Q: A tyrosine on one of the target's helices sits at the heart of this site. The target is a DUF4154 domain-containing protein from Acinetobacter, and the binder is a nanobody.

Target: MLSQLATAGYTHNPYSLTLAILSYTKWNSQKPLFCVLEDRDVALVFQQEIQHKKYSFNVKSISERDLNNNSCDIIFFSQNISFAQQNNIIKNSFRPFMLSFTMNSTECEGLIIFCLYKRKDQYTFNLNLDSLSRSKLHIDPRVLLLAKNMEGI

Starting nanobody: QVQLQESGGGLVQPGGSLRLSCTASESILLLNSMGWYRQISGKERELVARIETSDGSTDYSDSVKGRFTITRDNTKNTVYLQMNSLKRGDTAVYYCNAIHGPYPSGGEIWGQGTQVTVSS

The two are predicted to dock like this:
Amino acid sequence: MLSQLATAGYTHNPYSLTLAILSYTKWNSQKPLFCVLEDRDVALVFQQEIQHKKYSFNVKSISERDLNNNSCDIIFFSQNISFAQQNNIIKNSFRPFMLSFTMNSTECEGLIIFCLYKRKDQYTFNLNLDSLSRSKLHIDPRVLLLAKNMEGI
Amino acid sequence: QVQLQESGGGLVQPGGSLRLSCTASESILLLNSMGWYRQISGKERELVARIETSDGSTDYSDSVKGRFTITRDNTKNTVYLQMNSLKRGDTAVYYCNAIHGPYPSGGEIWGQGTQVTVSS
């Protein structure tokens, strides 16, 4: 069975999971702006994946101070900002049609829409439905199959 | 991260048959569509056949209609291209392609390609 050729790297790769989730979102922009909060290394990883797989996202690392000067369509919080601070940033920078992600958090109570976490060496996510509803984004519900595939291990 | 692995290429005489396989590293139910393209030496990569995830509908280029059939096996995460009545003009590198997610912003994934040579 040839499907096993790709097993190991993808169970540990939250960035590929993030991009897969974004593929289930209906974007109004032809090249949505993907903002990684204050983490140039993570932004570079996303940039490489986006380019390799020909996703239509424009990624950059951005400071909290510059959020209001940029129309971010996606905000990704890495591990360098506490969950409480992440929620405060979203509260102060909220715009409709903005999708948000955090890493290494099983709690998804608050304003962040997708909360990625690692379980048994695999990444999966919880989804905050109230926050998603407030965003007015349309996400294809098949996105939930990504979580189920990860949980089967 | 979805990867595509092709197999089944080779050398075949005119009038012969080959079956190409393309296996995805994730469930193909998460992909919008999968298909086969080919690149004849000196030409642009062109669509051969494509199958939609949602309803299983297929699309074929005119040059292969009636000779090639695309099918899928969701339980094996595999798409097949059955190539019958092969002609020398079918000689090309055949690439598996998938479009990730249901929307245009989603990623496009390509396999490494497999050579099909139709020669006596």

How do they meet?

A: The structures are computer models, and every effect on binding is predicted from them rather than measured. Numbering is sequential, not an antibody scheme, and in each contact I name the binder residue first. Leu30 of the CDR1 loop joins Pro102 and Tyr103 of CDR3 around that tyrosine, target Tyr24. Ser105 and Glu108 make backbone hydrogen bonds to target Ser56 and Lys53, respectively. Each mutant is built on the template, the best design so far.

Q: Would S27H+N32Y likely compromise the nanobody's hold on the target?

A: Unlikely; the hold is predicted to tighten. Neither old residue has a steady partner, whereas His27 rests against target Tyr10 and Ile153, and Tyr32 lies against target Tyr24 and hydrogen-bonds to Arg142. The pose shifts, giving binder Glu52 a salt bridge to Arg142. The rings plausibly span gaps that smaller side chains cannot, though neither swap earns sole credit. This becomes the template.

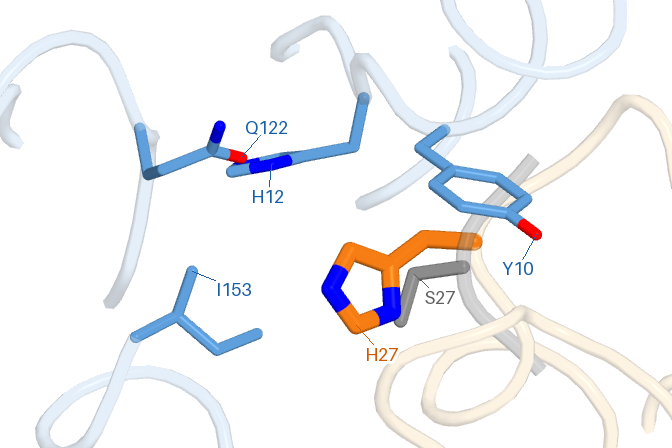
S27H near target Tyr10 and Ile153, with the old binder laid onto the new pose, the old side chain gray, the new one orange and target residues blue. Here and below, any dashes link polar atoms that lie close in one sampled model; the text goes by what most predictions agree on, which may be fewer bonds.

Q: Does P104N+G106F undermine what the template already does well?

A: Yes, it badly undermines predicted binding. Asn104 loses the proline's slight contact with target Ser56. Phe106 settles against target Ser23, Tyr55 and Phe57, but the binder moves, and Ser105 loses both Ser56 and Phe57. The added bulk may displace the loop.

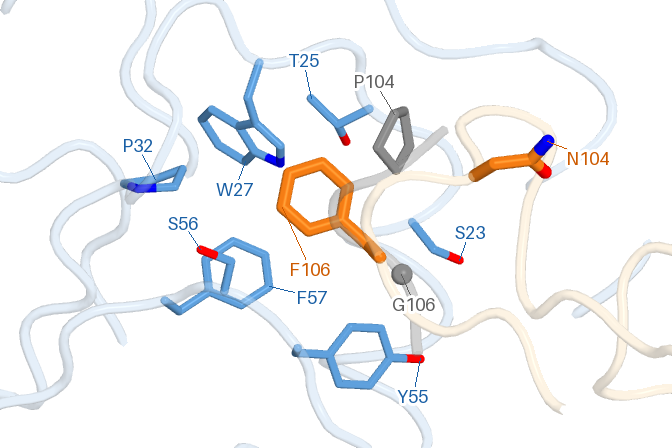
G106F and P104N near target Ser23, Tyr55, Ser56 and Phe57.

Q: Can the L29F+Y103E mutant out-bind the template?

A: No, it is predicted to fall far short, with no reliable bound arrangement. In the template, Leu29 touches target Asn149 and Ile153, while Tyr103 lies along target Tyr24, Thr25 and Lys26 and hydrogen-bonds to His138. Glutamate probably cannot replace that broad ring, though Phe29 may share the blame.

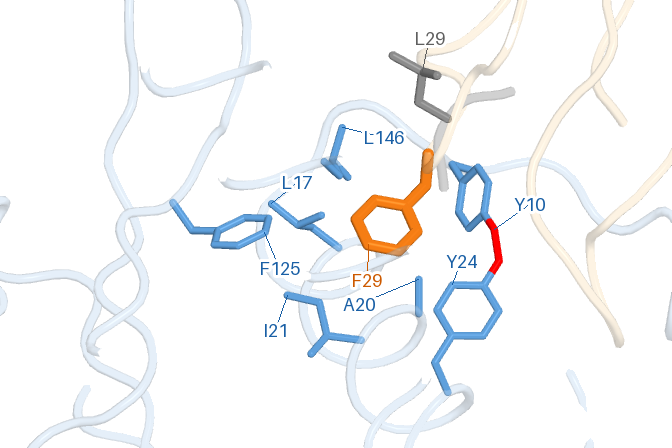
L29F with target Tyr10, Leu17, Tyr24 and Leu146.

Q: Briefly: L30S+G101R and binding?

A: Greatly impairs it, by prediction, and the nanobody cannot be placed with confidence. Serine gives up the greasy side chain that Leu30 sets against target Leu17 and Met150. Arginine adds bulk and charge where Gly101 only grazes target Ser23. Either could be costly.

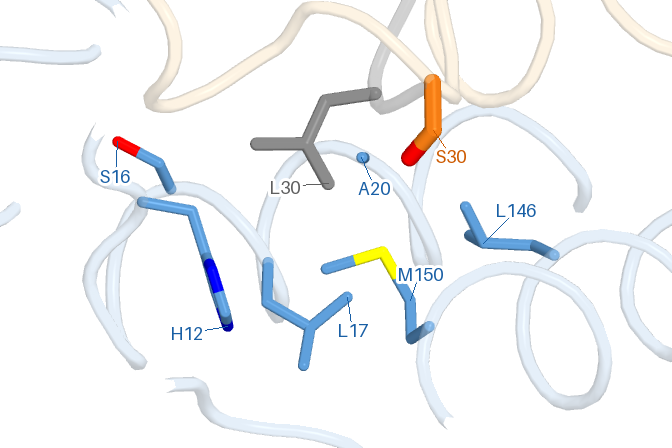
L30S, laid onto the earlier pose, near target Leu17 and Met150.

Q: If E26R+Y103R went into the binder, would the complex be more or less stable?

A: Far less stable in the prediction, with no convincing pose. Glu26 sits near target Glu49 and forms a salt bridge with Lys53, so reversing its charge could relieve one repulsion only to create another. Arg103 would replace the aromatic ring with a positive charge near target Lys26.

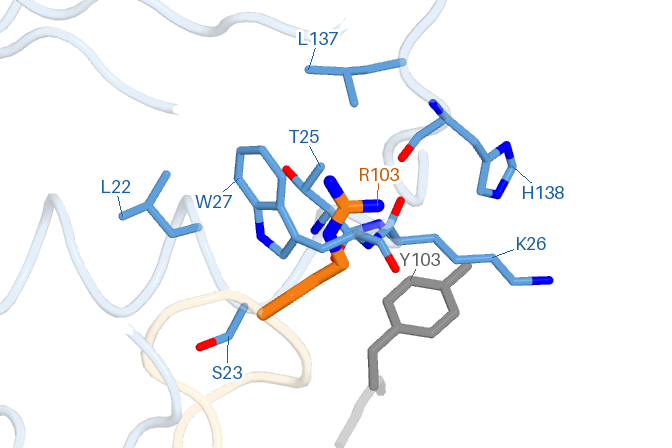
Y103R, laid onto the earlier pose, near target Thr25, Lys26 and His138.

Q: Is the P102L+S105T+G107L mutant a poorer binder than the template?

A: Yes, it is expected to be much poorer, and its placement is uncertain. In the template, Pro102 fits against target Tyr24 and Asp140, Ser105 pairs with Ser56, and Gly107 skims Lys53 through Tyr55. Replacing a rigid proline and a flexible glycine, while adding a branched threonine, may reshape CDR3.

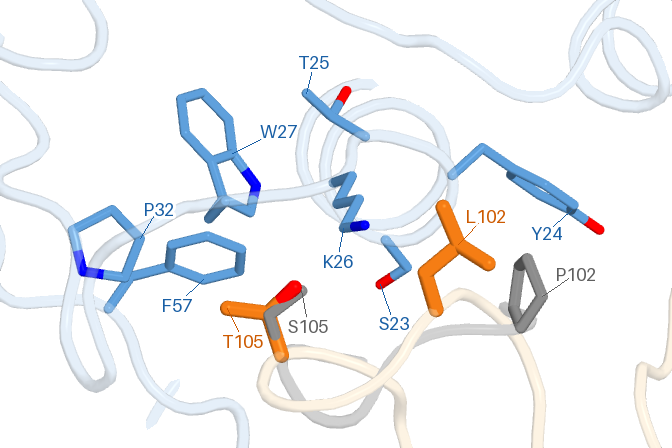
S105T and P102L with target Tyr24, Trp27 and Phe57.

Q: Would E26Y+L30M+P102M likely compromise the hold?

A: Yes, severely, according to a prediction that yields no dependable pose. The swaps remove the charge Glu26 offers target Lys53 and put flexible methionines where Leu30 meets target Leu17 and Pro102 meets Tyr24. Their separate costs are unknown.

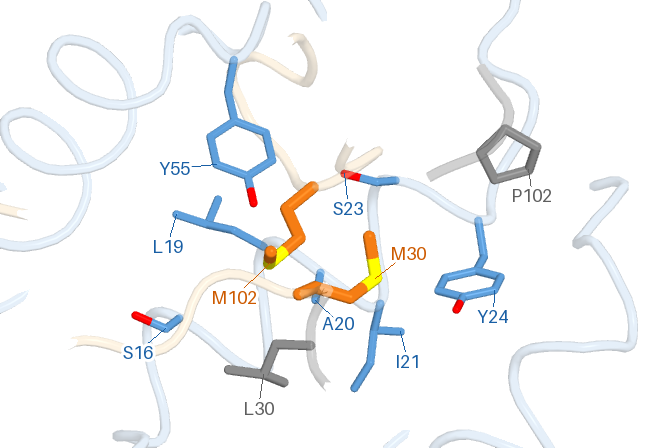
P102M and L30M, laid onto the earlier pose, with target Ala20, Ser23 and Tyr24.

Q: Does E26D+Y103V undermine the template's strengths?

A: Yes, computed binding drops sharply, and no clear docking emerges. Asp26 keeps the charge but has less reach toward target Lys53. Val103 lacks the tyrosine's ring and cannot offer a side-chain hydrogen bond to target His138, which looks like the larger chemical loss.

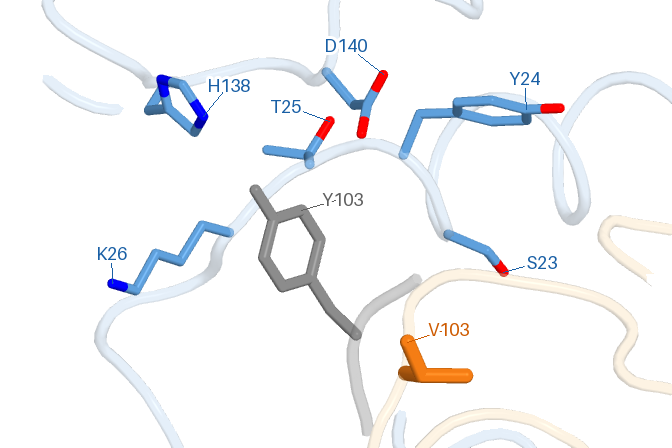
Y103V, laid onto the earlier pose, near target Tyr24, Lys26 and His138.

Q: Can L30V+S105P out-bind the template?

A: No, it falls well short in the model. The shorter Val30 keeps target Met150 but loses Leu17. Pro105 touches target Tyr55, Ser56 and Phe57, yet the backbone bond to Ser56 disappears, consistent with proline's lack of an amide hydrogen. The pose shifts, and a new backbone bond from Tyr103 to target Ser23 does not compensate.

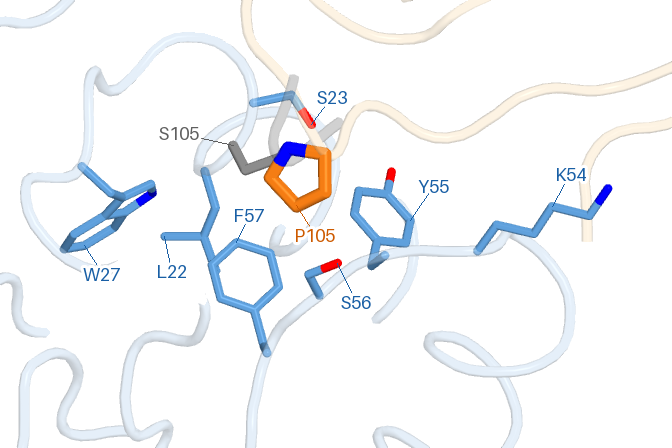
S105P beside target Tyr55, Ser56 and Phe57.

Q: In short, what does Y32W+E108Y do to binding?

A: It is predicted to impair it heavily. Trp32 still meets target Tyr24 and Arg142 but loses the hydrogen bond to the arginine. Tyr108 turns glancing contacts into a backbone bond with target Lys53 and packing against Lys54. The missing hydroxyl at binder position 32 may matter, but the contacts hardly explain so large a drop.

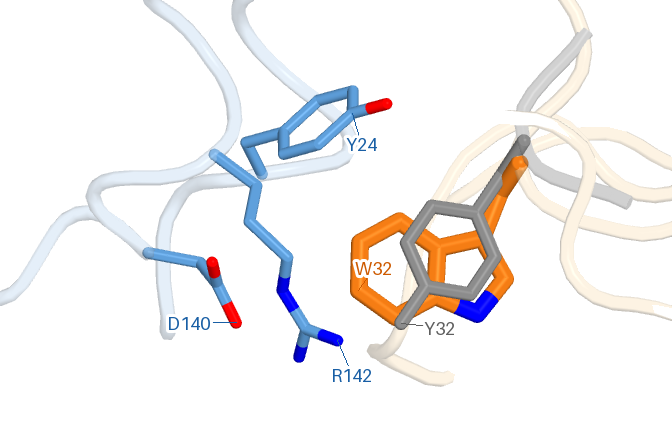
Y32W beside target Tyr24, Asp140 and Arg142.

Q: With L30F+S105N, would the complex be more or less stable?

A: More stable, as modelled. Phe30 keeps target Leu17 and Met150 and adds Ser16 and Ala20. Asn105 retains the serine's contacts, reaches target Trp27 and Pro32, and hydrogen-bonds to the backbone of Ser29, Gln30 and Ser56. An amide can both donate and accept hydrogen bonds, which probably suits these loops. Both swaps enter the template.

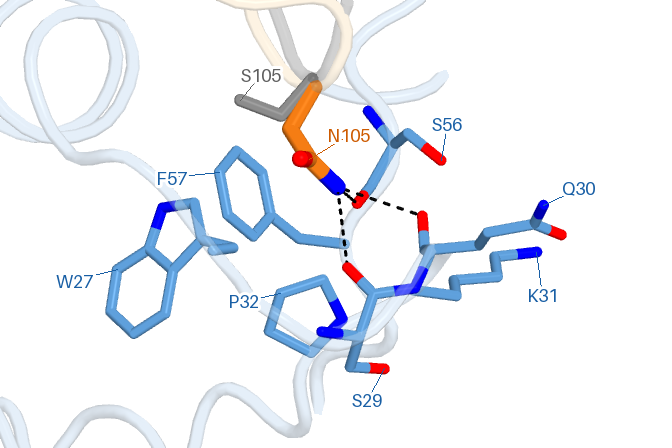
S105N among target Trp27, Ser29, Gln30, Pro32 and Ser56.

Q: Is the E52N+H100I mutant a poorer binder than this new template?

A: Yes, it is predicted to be poorer. Neutral Asn52 forfeits the salt bridge to target Arg142. Ile100 keeps target Tyr55 and trades Lys53 for Ala20, while binder Glu26 loses its bridge to Lys53. The lost charge pairs may outweigh the new nonpolar contact.

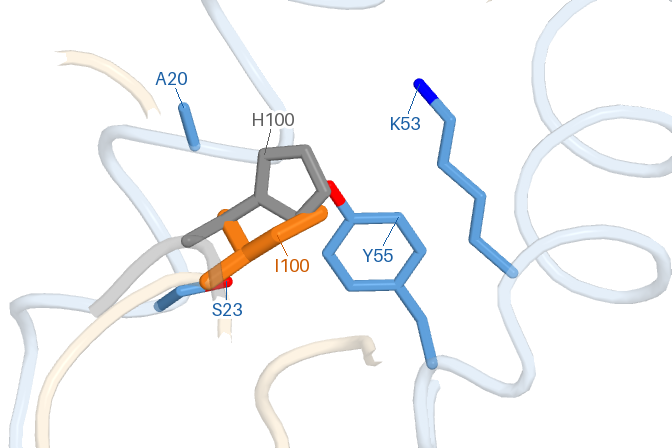
H100I near target Ala20, Lys53 and Tyr55.

Q: Would Y32R+N105L likely compromise the binder's grip?

A: Yes, the expected loss is large, with no trustworthy pose. Arg32 would face target Arg142 with a like charge where tyrosine offers a hydrogen bond. Leu105 is roughly asparagine's size, but its side chain cannot bond to the backbone of target Ser29, Gln30 or Ser56.

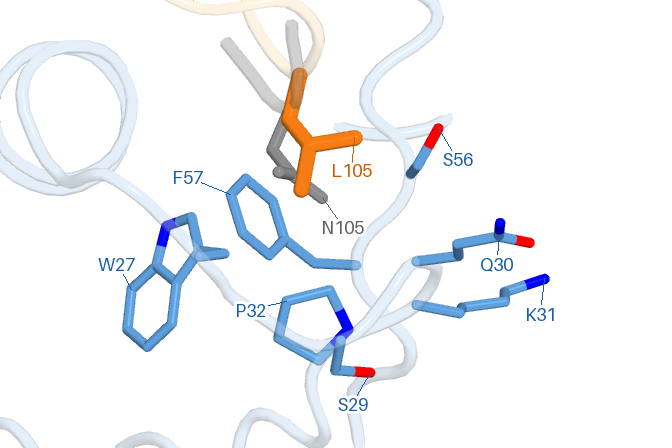
N105L among target Trp27, Ser29, Gln30 and Ser56.

Q: Does Y32W+H100Y undermine what the template does well?

A: Yes, deeply, in a prediction that leaves the binding mode unresolved. Both swaps enlarge a ring, where Tyr32 meets target Tyr24 and Arg142 and where His100 meets target Lys53 and Tyr55. Crowding is possible. Trp32 again appears in a losing mutant, though never alone.

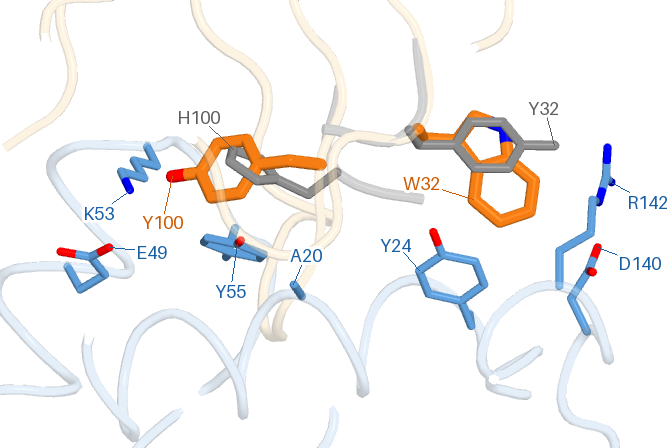
Y32W and H100Y, laid onto the earlier pose, with target Tyr24, Lys53, Tyr55 and Arg142.

Q: Can L29I+T53S out-bind the template?

A: No, its computed binding falls far short. Ile29 keeps target Ile153 but loses the leucine's packing and backbone hydrogen bond with Asn149, and Ser53 loses the threonine's faint touch on that same residue. Isoleucine branches closer to the backbone, which may disturb the fit of CDR1.

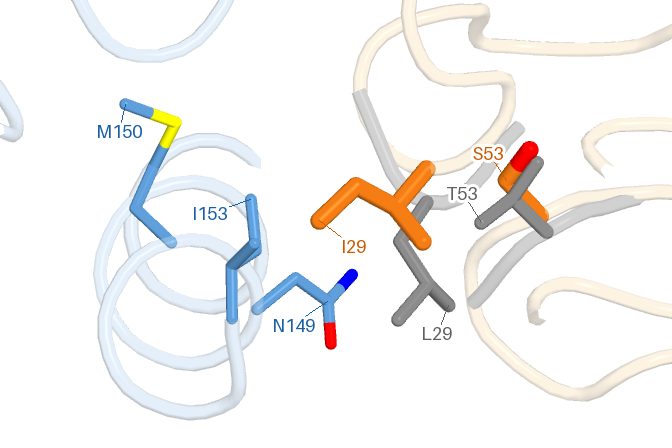
L29I and T53S near target Asn149, Met150 and Ile153.

Q: Briefly: E26Y+F30M+G106M and binding?

A: Strongly impairs it in the model. Tyr26 touches target Tyr10 and Lys53 but has no salt bridge, and Met30 gains target Tyr10 while losing Ser16 and Ala20. Met106 reaches target Trp27 and Phe57 as the pose shifts and Asn105 loses Trp27. As with Phe106, a large side chain may compete with its neighbour.

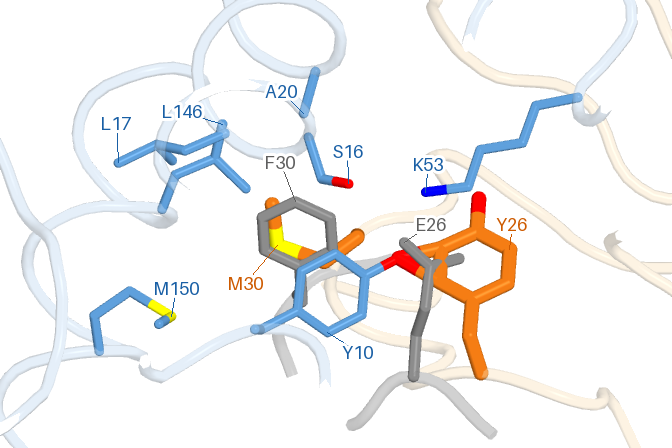
F30M and E26Y with target Tyr10, Leu17, Lys53 and Met150.

Q: If F30R+S54G+H100I went in, would the complex be more or less stable?

A: More stable, by prediction. Arg30 leaves the target helix around Leu17, lies along Tyr10, Leu145, Leu146 and Met150, and hydrogen-bonds to the backbone of Leu145 and Lys148. Its long stem and polar tip seem to suit this helix end. Ile100 meets target Ala20 and Tyr55 and bonds through its backbone to Tyr24, while Gly54 merely brushes Arg142. Glu26 loses its bridge to target Lys53. All three swaps join the template, with the credit undivided.

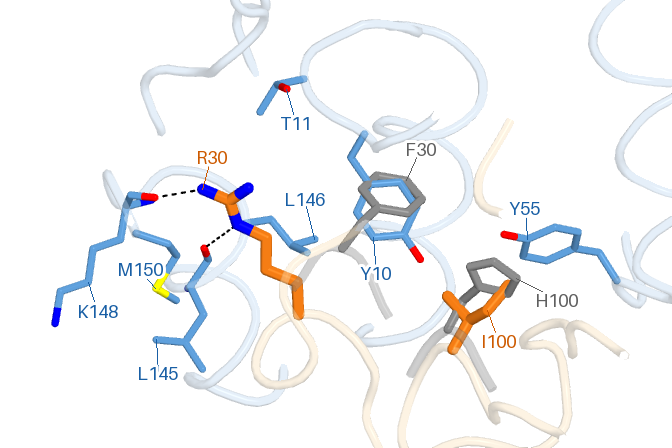
F30R and H100I with target Tyr10, Tyr55, Leu145, Lys148 and Met150.

Q: Is the H27S+I100Q mutant a poorer binder than that template?

A: Yes, it is predicted to be far poorer. Ser27 loses the histidine's contact with target Met150 and its bond to the Ile153 backbone. Gln100 still reaches target Ala20 and Tyr55 but drops the bond to Tyr24. Binder Val2 also lets go of target Ala8 and Tyr10, suggesting that the disturbance spreads.

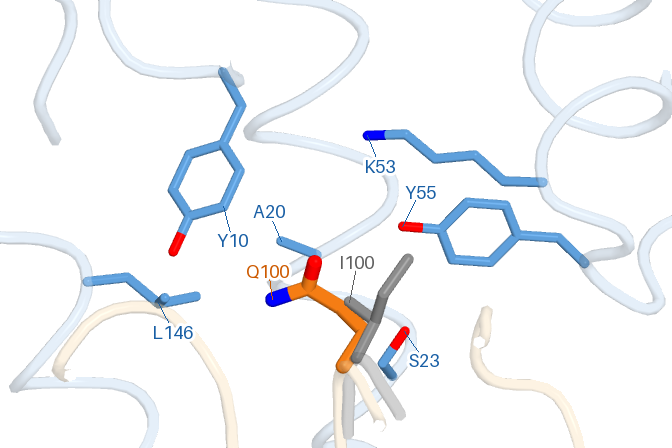
I100Q near target Ala20, Ser23 and Tyr55.

Q: Which design comes out best overall?

A: The one carrying S27H+L30R+N32Y+S54G+H100I+S105N, which has a confidently modelled interface and is predicted to bind far better than the start.

Its sequence: QVQLQESGGGLVQPGGSLRLSCTASEHILRLYSMGWYRQISGKERELVARIETGDGSTDYSDSVKGRFTITRDNTKNTVYLQMNSLKRGDTAVYYCNAIIGPYPNGGEIWGQGTQVTVSS

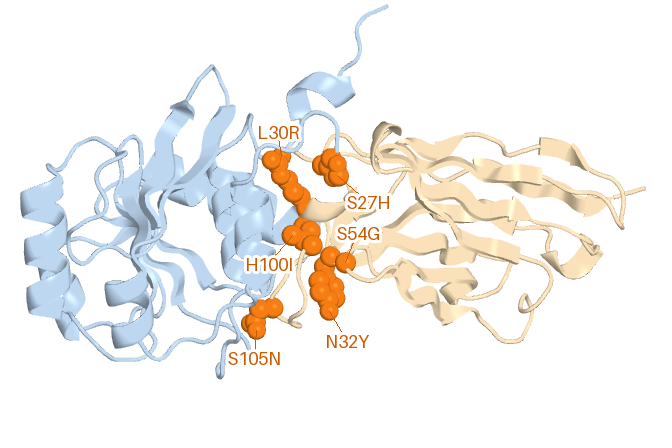
The whole final complex, with the target pale blue, the binder pale orange and side chains that differ from the start as orange spheres.

Q: So what does this target want from a binder?

A: In CDR3, the predictions favor Pro102 and aromatic Tyr103 against target Tyr24, and a small amide, Asn105, that bonds to the backbone of the target's loops. Nonpolar Ile100 fits by target Ala20 and Tyr55, although it appears in both a losing and a winning mutant.

In CDR1, they favor His27 reaching the target's tail, Leu29 beside Met150, and Tyr32 against Arg142. Binder position 30 does best with a large side chain, either phenylalanine for packing or arginine for packing plus hydrogen bonds. The binder's framework helps too, with Val2 and Ser25 pairing with the backbone of target Ala8 and Gly9.

They disfavor replacing binder Pro102 or Tyr103, adding bulk at the CDR3 glycines, shrinking positions 27 or 30, putting tryptophan or arginine at 32, and making 105 nonpolar. Because the swaps always come in groups, each of these preferences remains an inference.